A nanobody against a bacterial plasmid stabilization protein

Our target was a bacterial plasmid stabilization protein, with this sequence: MAEYRVFETNQFYKDLTKLAPHRENQIRAKLVKYCYPQIRQEPHFGPNIKRLKGWEPPTWRYRIGDWRFFYEIDEPNKIVSFLTMEHRREAYR

The starting binder was this nanobody, numbered sequentially along its chain: QVQLQESGGGLVQAGGSLRLSCAASGSISSFNLAGWYRQAPGKQREFVAISNDYRAFYAGSVKGRFTISRDNAKNTVYLQMNSLEPEDTAVYYCNVRDIRRRYWGQGTQVTVSA

In silico complex, binder last:
């Protein structure tokens, strides 16, 4: 079965590196251990996955605790690009 | 809002090189993601390359021959194409994305003669 490749965009990388180091490490560990493996196998559906209404091109959100991680899917090429991350209080602005 | 203008296409002999440019204008502060796609006559548009500031992914057919790069000061994305083959003949499109929107260029023709 084809596996999706995960790509972190400029803004996503910047969002992670602006966090306090211990928080960045915790979030990266959860992304690597839980989010990215799930996304590589099935990025469209899952308990932490939601497709965002009204976004073009189509955009999905993966949730870990109070954090939201936004991504797009390039279906023909099996590439998932993480666009940005936001804390719960800012996620729907 | 954002306008993309590709340039650098043309006719080249097999084994030759070309550098494509894609200049962005309008209200974009930086590219979150940039890429190149191509479409040969009668075929579907296919992926060539995608990059951020740190790394790139390439289609298998162009890996090792093509290099995507960018000049953020000029809001310009490049595709250096080396060791060109007739099978690389296509219209090449650049594509950029900010956080919420994706933008496409109008395309530039690349023709590789045997």
């Amino acid at each position: 079965m084809a596996e999706y490749r995960v790509f972190e965009t400029n803004q996503f990388y910047k969002d992670l590196t602006k966090l306090a180091p211990h928080r960045e490490n915790q979030i990266r560990a959860k992304l690597v251990k839980y989010c990215y493996p799930q996304i590589r196998q099935e990025p469209h559906f899952g308990p932490n996955i939601k497709r965002l209404k009204g976004w073009e091109p189509p955009t999905w959100r993966y949730r870990i605790g109070d954090w939201r991680f936004f991504y797009e899917i390039d279906e023909p090429n099996k590439i998932v690009s993480f666009l940005t991350m936001e804390h719960r209080r800012e996620a729907y602005r | 809002q954002v306008q993309l203008q590709e340039s650098g296409g043309g006719l080249v002999q097999a084994g030759g090189s070309l550098r494509l440019s894609c200049a962005a204008s309008g209200s974009i502060s930086s590219f979150n993601l940039a890429g190149w796609y191509r479409q040969a006559p009668g075929k579907q548009r296919e992926f060539v390359a995608i990059s951020n500031d740190y790394r790139a992914f390439y289609a298998g057919s162009v890996k090792g021959r093509f290099t995507i790069s960018r000049d953020n000061a000029k809001n310009t994305v490049y595709l250096q194409m080396n060791s060109l083959e007739p099978e690389d003949t296509a219209v090449y499109y650049c594509n950029v994305r900010d956080i919420r929107r994706r933008y496409w260029g109008q395309g530039t023709q690349v023709t590789v003669s045997a």

All structures and binding effects here are computed estimates, and only experiments could confirm them.

We began with F57R in CDR2, and this variant was predicted to be a worse binder than the starting design, our initial reference. The binder's F57 had rested against R5, F7 and I79 on the target's strands. Arginine could not be placed reliably, but it probably suffered from bringing a positive charge near target R5. We kept the reference.

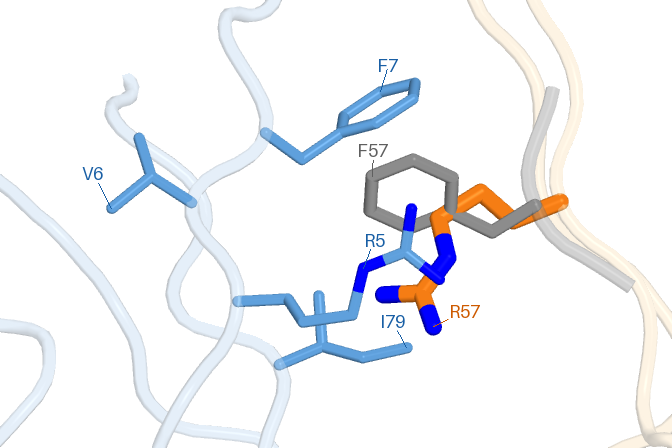
F57R near target R5, F7 and I79, with the old side chain gray, the new one orange and target residues blue. Each close-up shows one of several predicted models, with close polar atoms joined by dashes; a bond that most other predictions lack is treated as absent in the text.

The variant combining F31I, N32E, R55Y and R97K gained a great deal of predicted affinity. In CDR1, I31 kept the backbone hydrogen bond to target N10. E32 retained bonds to the backbone of target N10 and Q11, giving up those to T9 and L83. In CDR2, R55 had touched target F7, whereas Y55 hydrogen-bonded to target E8 and leaned against Y13, work suited to a ring bearing a hydroxyl. In CDR3, K97 preserved the salt bridge to target E72 and exchanged contacts with P57, T59 and L83 for S81.

The whole binder also shifted, with its framework F47 moving from target N77 and I79 to R5 and F7. We could not credit any single mutation, and all four went into the new reference.

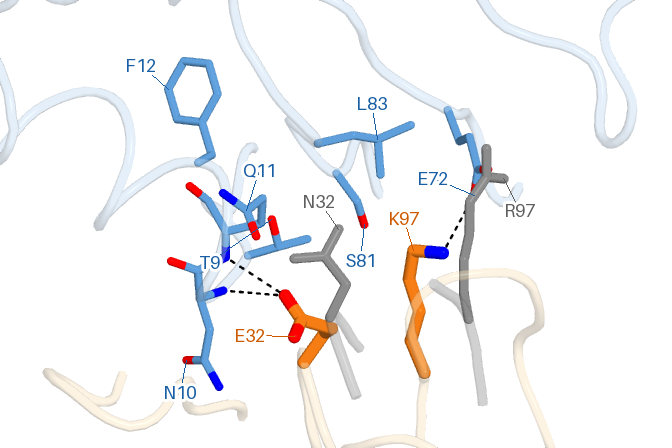
N32E and R97K, with target T9, N10, Q11, E72, S81 and L83.

With I31H in CDR1 and N52T and Y54I in CDR2, the binder's predicted affinity fell sharply. In the reference, N52 bonded to the backbone of target E8, and Y54 lay against N10, Y13 and K14 on a target helix. Shorter, branched side chains might have served both roles poorly, though the variant gave no dependable structure to check.

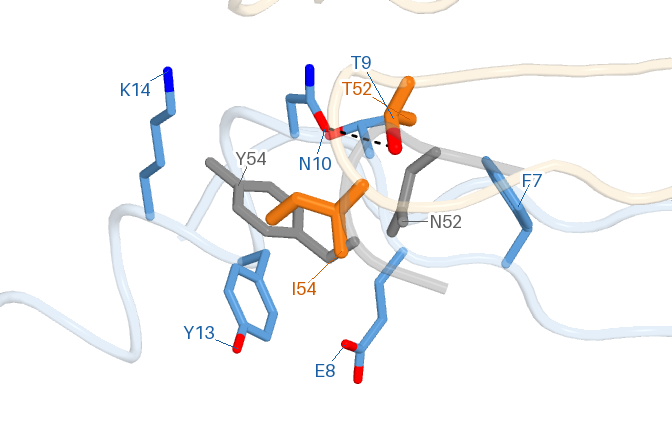
N52T and Y54I, with target F7, E8, N10, Y13 and K14.

Next came the binder carrying Y55R alone, which greatly underperformed the reference in predicted binding. No trustworthy complex emerged. This reversal isolated one of the earlier mutations and suggested that tyrosine's contacts with target E8 and Y13 mattered. You might have expected arginine to suit a nearby glutamate, but opposite charge was apparently not enough.

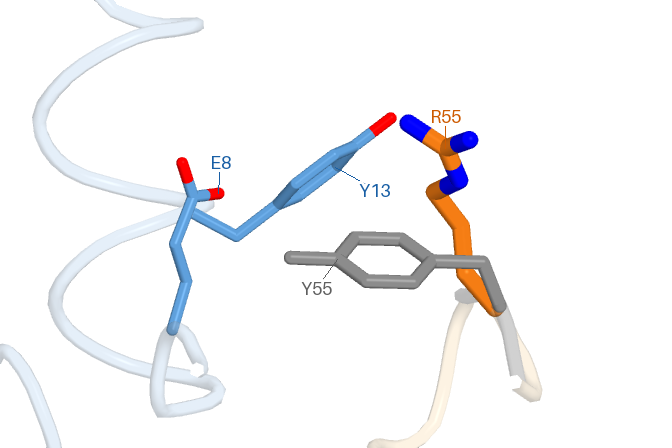
Y55R beside target E8 and Y13.

When E32Y, D53H and R102H were introduced, one in each CDR, modelled binding weakened greatly. The binder's E32 and D53 had both hydrogen-bonded to target N10, while its R102 formed a salt bridge with target D74. Rings may have crowded the N10 site, and histidine is mostly uncharged, but the uncertain placement left the cause open.

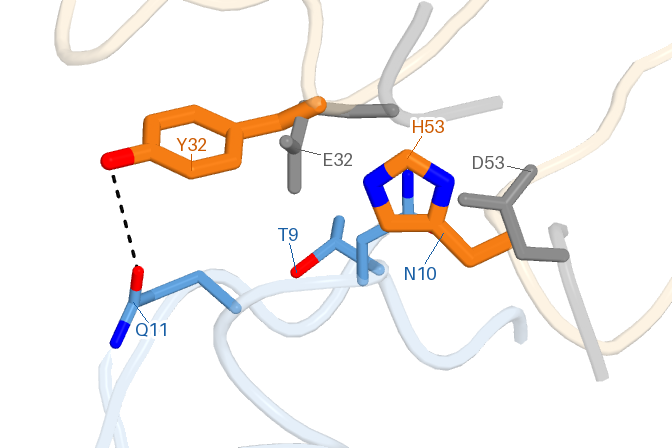
E32Y and D53H, with target T9, N10 and Q11.

Taking on Y55S brought a large predicted loss of binding, and the binder found no settled position. Serine kept a hydroxyl, but was probably too short to reach target E8 and had no ring to lay against target Y13. Together with the arginine result, this pointed to tyrosine's shape as well as its polarity.

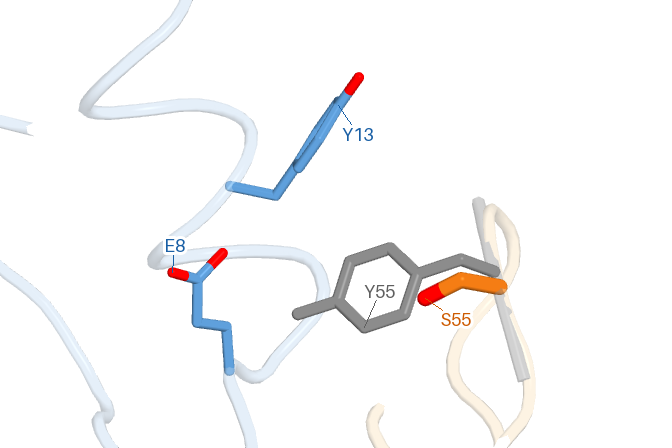
Y55S beside target E8 and Y13.

The N52D, Y54D and Y55S variant was predicted to bind the target far worse than the reference. Its contacts could not be read with confidence. It removed both CDR2 rings from target Y13, and aspartate lacks the amide with which N52 could donate a hydrogen bond to the backbone of target E8. Y55S had already been costly alone, so the aspartates' share remained unknown.

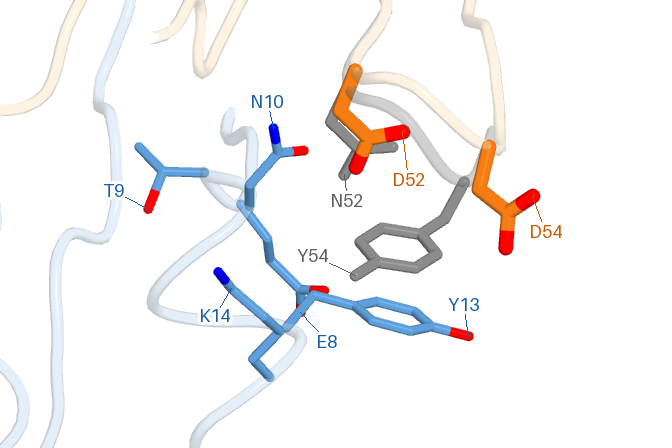
N52D and Y54D laid onto the reference's pose, with target E8, N10, Y13 and K14.

The I31M, L33A, N52R and Y54W variant lost much of its computed affinity. In CDR1, L33 had covered target F7 and T9, and alanine offered little hydrophobic surface in its place. The two CDR2 mutations meanwhile added bulk near target E8 and the helix. Either could have hurt, and we had no reliable geometry to decide.

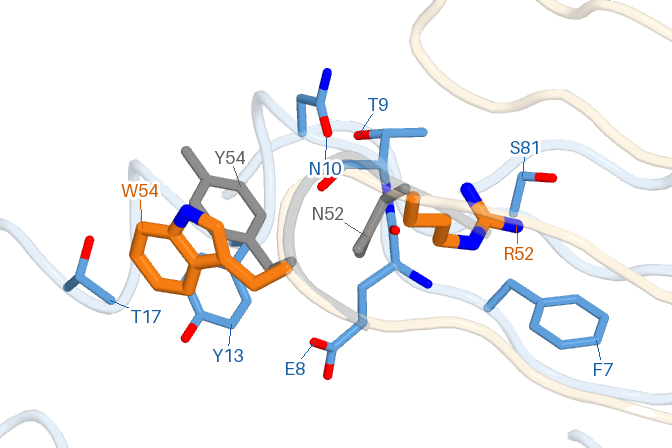
N52R and Y54W laid onto the reference's pose, with target F7, E8, N10 and Y13.

Once the binder carried E32D, D53K and F57T, its expected affinity dropped steeply. These mutations shortened one partner of target N10, reversed the charge of another, and took a ring away from target F7. Losing D53's hydrogen bonding was a plausible cause, but the binder's position was too uncertain to say.

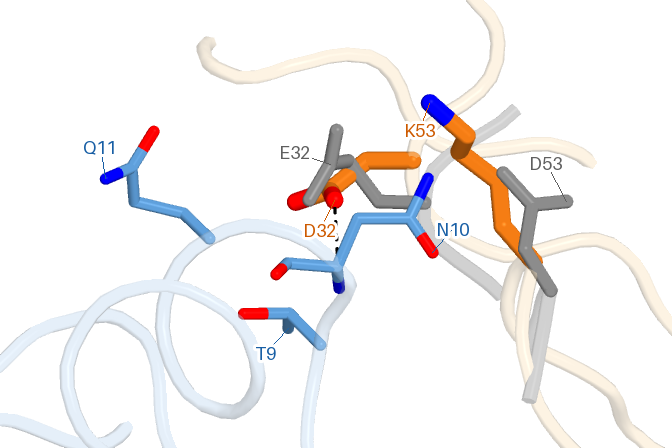
E32D and D53K, with target T9, N10 and Q11.

The binder carrying E32D, Y55R and K97R fell far short of the reference in predicted binding, without a well-defined complex. Positions 32 and 97 kept their charges and changed their reach toward target N10 and E72. Y55R, already damaging alone, could have accounted for the result.

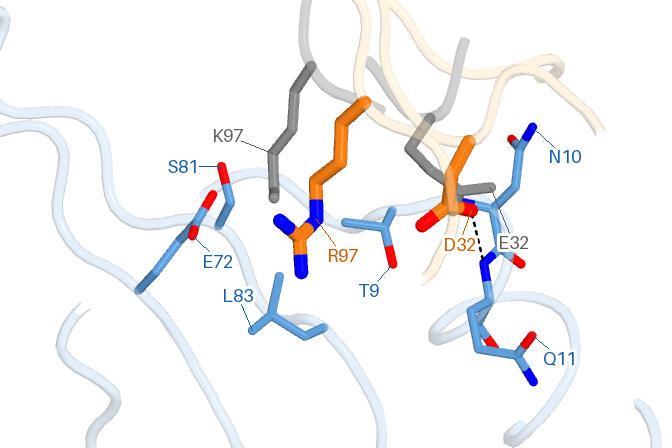
E32D and K97R, with target N10, Q11, E72 and S81.

When we introduced Y54N by itself, binding was predicted to weaken greatly. Although the resulting arrangement was unresolved, this mutation isolated the binder's other CDR2 tyrosine. A small amide probably could not replace the broad ring lying across target N10, Y13 and K14.

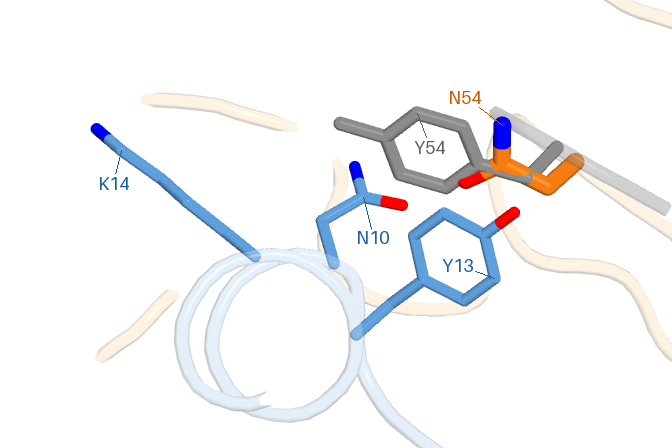
Y54N beside target N10, Y13 and K14.

Adopting E32Y and L33T in CDR1 with I50M in CDR2 gave a plain loss of modelled binding. Y32 kept a backbone bond to target N10 but lost E32's bond to the Q11 backbone, and neither it nor T33 still touched target T9. M50 added target I79 to its F7 contact, and the binder shifted. The thinner CDR1 contacts may have outweighed that gain, so the reference stood.

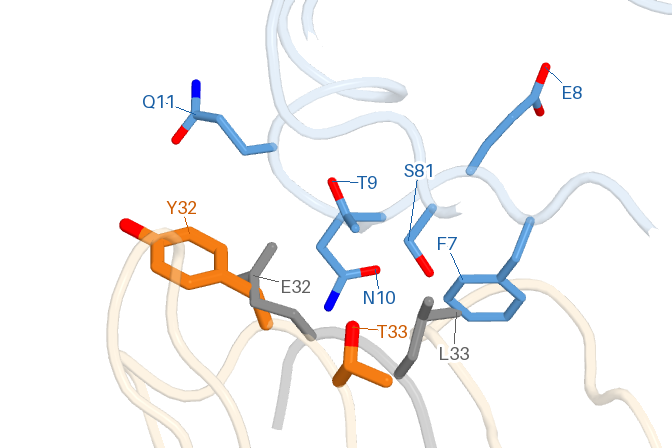
E32Y and L33T, with target F7, T9, N10 and Q11.

The E32H, D53Y and R102N variant was a far worse binder than the reference, according to the prediction. Again rings replaced the acidic residues around target N10, and the charge facing target D74 disappeared. With no credible docking, we could only note the resemblance to the earlier variant at these positions.

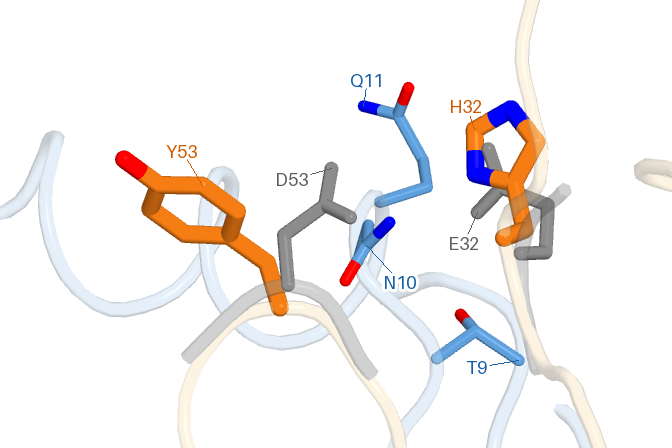
E32H and D53Y, with target T9, N10 and Q11.

The F57D variant gained substantially in predicted affinity. In the reference, F57 had touched only target F7. Aspartate kept that contact and added a salt bridge to target R5, a charge pairing that also fitted the earlier loss with arginine here. Nearby, the binder's I50 reached target I79, and its N52 and Y55 closed onto target F7. A few contacts went, including the backbone-to-backbone bond from binder E32 to target N10. This became the reference.

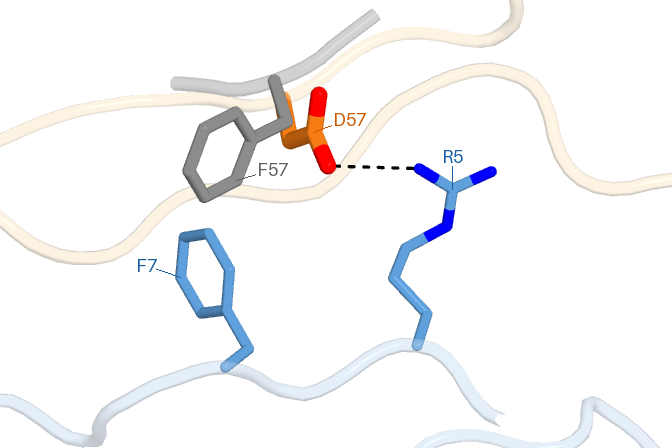
F57D beside target R5 and F7.

With A34S, Y55R and R102A, the binder's computed affinity fell. Position 34 in CDR1 had no lasting target contact either way. R55 touched target F7 but lost tyrosine's contacts with E8 and Y13, while A102 gave up the salt bridge to target D74 and a hydrogen bond to S81. Both losses were possible explanations, and we kept the reference.

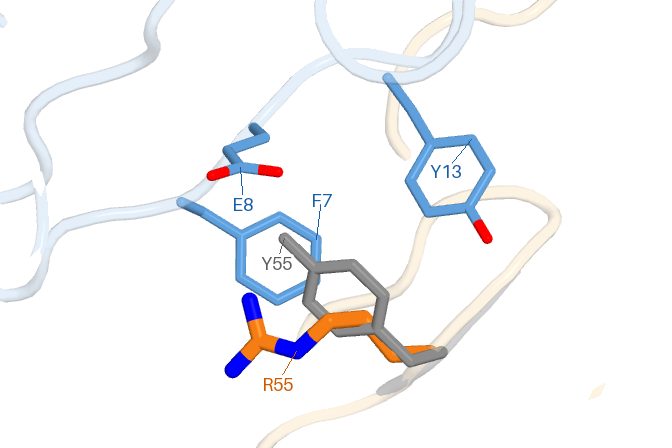
Y55R beside target F7, E8 and Y13.

The binder carrying I50S, N52L and Y54F, all in CDR2, badly underperformed the reference in modelled binding. Serine withdrew hydrophobic bulk from target F7 and I79, leucine's side chain could not hydrogen-bond to the target E8 backbone, and phenylalanine dropped a hydroxyl near the target helix. No stable placement was found, and the effects could not be separated.

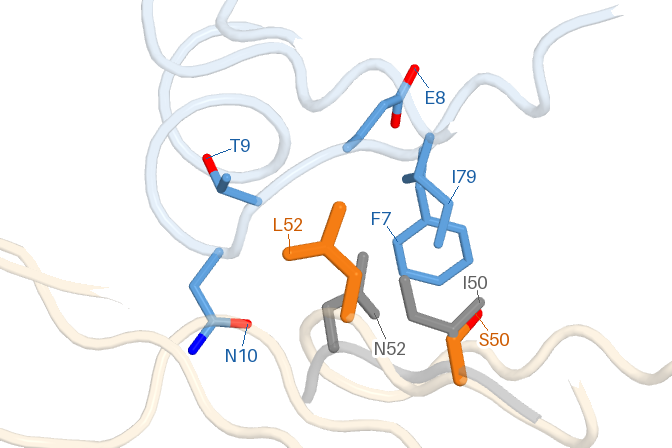
N52L and I50S laid onto the reference's pose, with target F7, E8 and I79.

When S51M was introduced into CDR2, predicted binding weakened. Both serine and methionine merely grazed target F7, and the only contact lost was between binder E32 and target N10. The contacts did not really explain this one.

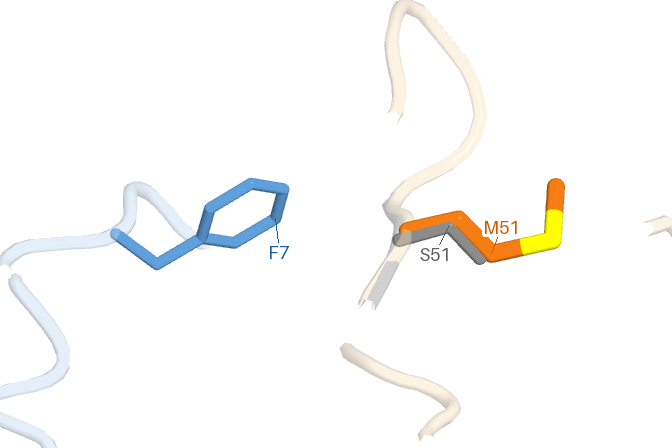
S51M near target F7.

Taking on A34S, I99G and R102A produced a plain improvement in predicted binding. Neither position 34 nor position 99 held a steady target contact before or after, and A102 again abandoned target D74 and S81. However, the binder's R100 now lay against target P57 and hydrogen-bonded to its backbone and to T59. Perhaps glycine's flexibility let CDR3 settle against that target loop, though no variant tested it alone. All three mutations entered the reference, which also suggested that Y55R had driven the earlier loss alongside A34S and R102A.

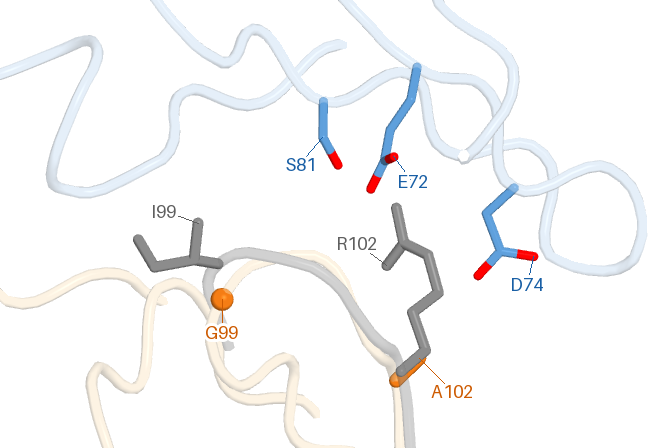
R102A and I99G, with target E72, D74 and S81.

On this background, the E32D, Y55R and K97R variant was predicted to be a far worse binder than the reference. D32 still bonded to the backbone of target N10 and Q11, and R97 still paired with target E72. R55, however, touched only target F7, losing E8 and Y13. That was the likeliest cause, although the binder's R100 and W104 also lost contact with target L83 and N77, respectively.

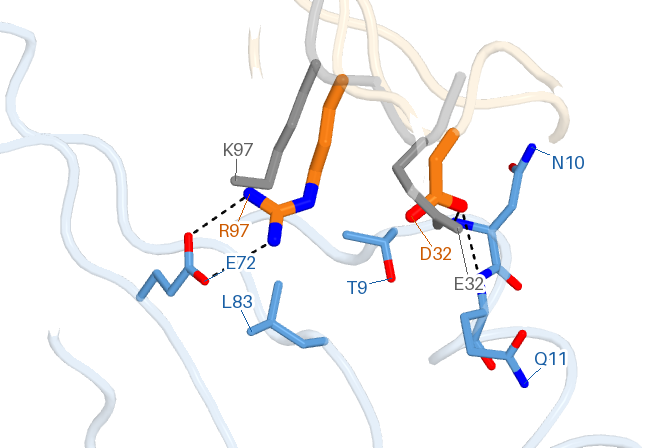
E32D and K97R, with target T9, N10, Q11 and E72.

The best design was therefore the reference carrying F31I, N32E, A34S, R55Y, F57D, R97K, I99G and R102A. It had a confidently modelled interface and was predicted to bind far better than the start.

Its sequence was: QVQLQESGGGLVQAGGSLRLSCAASGSISSIELSGWYRQAPGKQREFVAISNDYYADYAGSVKGRFTISRDNAKNTVYLQMNSLEPEDTAVYYCNVKDGRRAYWGQGTQVTVSA

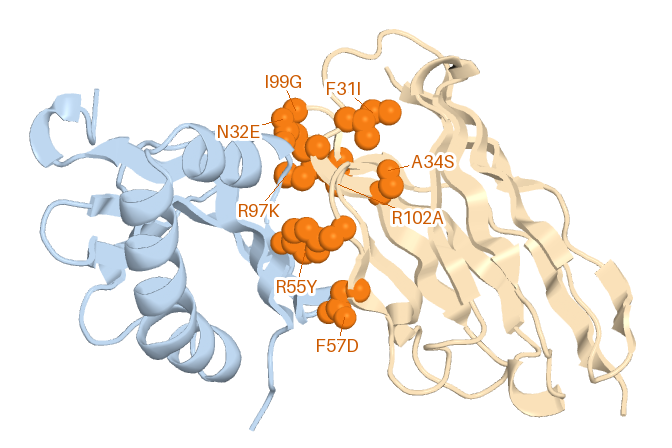
The final complex, with the target pale blue, the binder pale orange and the side chains that differ from the start as orange spheres.

So what did this target want? The predictions favored tyrosines at binder positions 54 and 55, against the target helix at Y13, with Y55 also bonding to target E8. They favored aspartate at 57, opposite target R5. Single mutations supported each of those choices.

The rest of the evidence came from combined mutations and contacts. The predictions favored keeping hydrophobic L33 and I50 over target F7, an amide at 52 for the target E8 backbone, and E32 and D53 around target N10. In CDR3, they favored positive K97 and R100 facing target E72, with R100 also reaching the P57 loop, while the salt bridge to target D74 appeared dispensable. They argued against arginine at 55 or 57, small replacements for either tyrosine, methionine at 51 and, less certainly, rings at 32 and 53.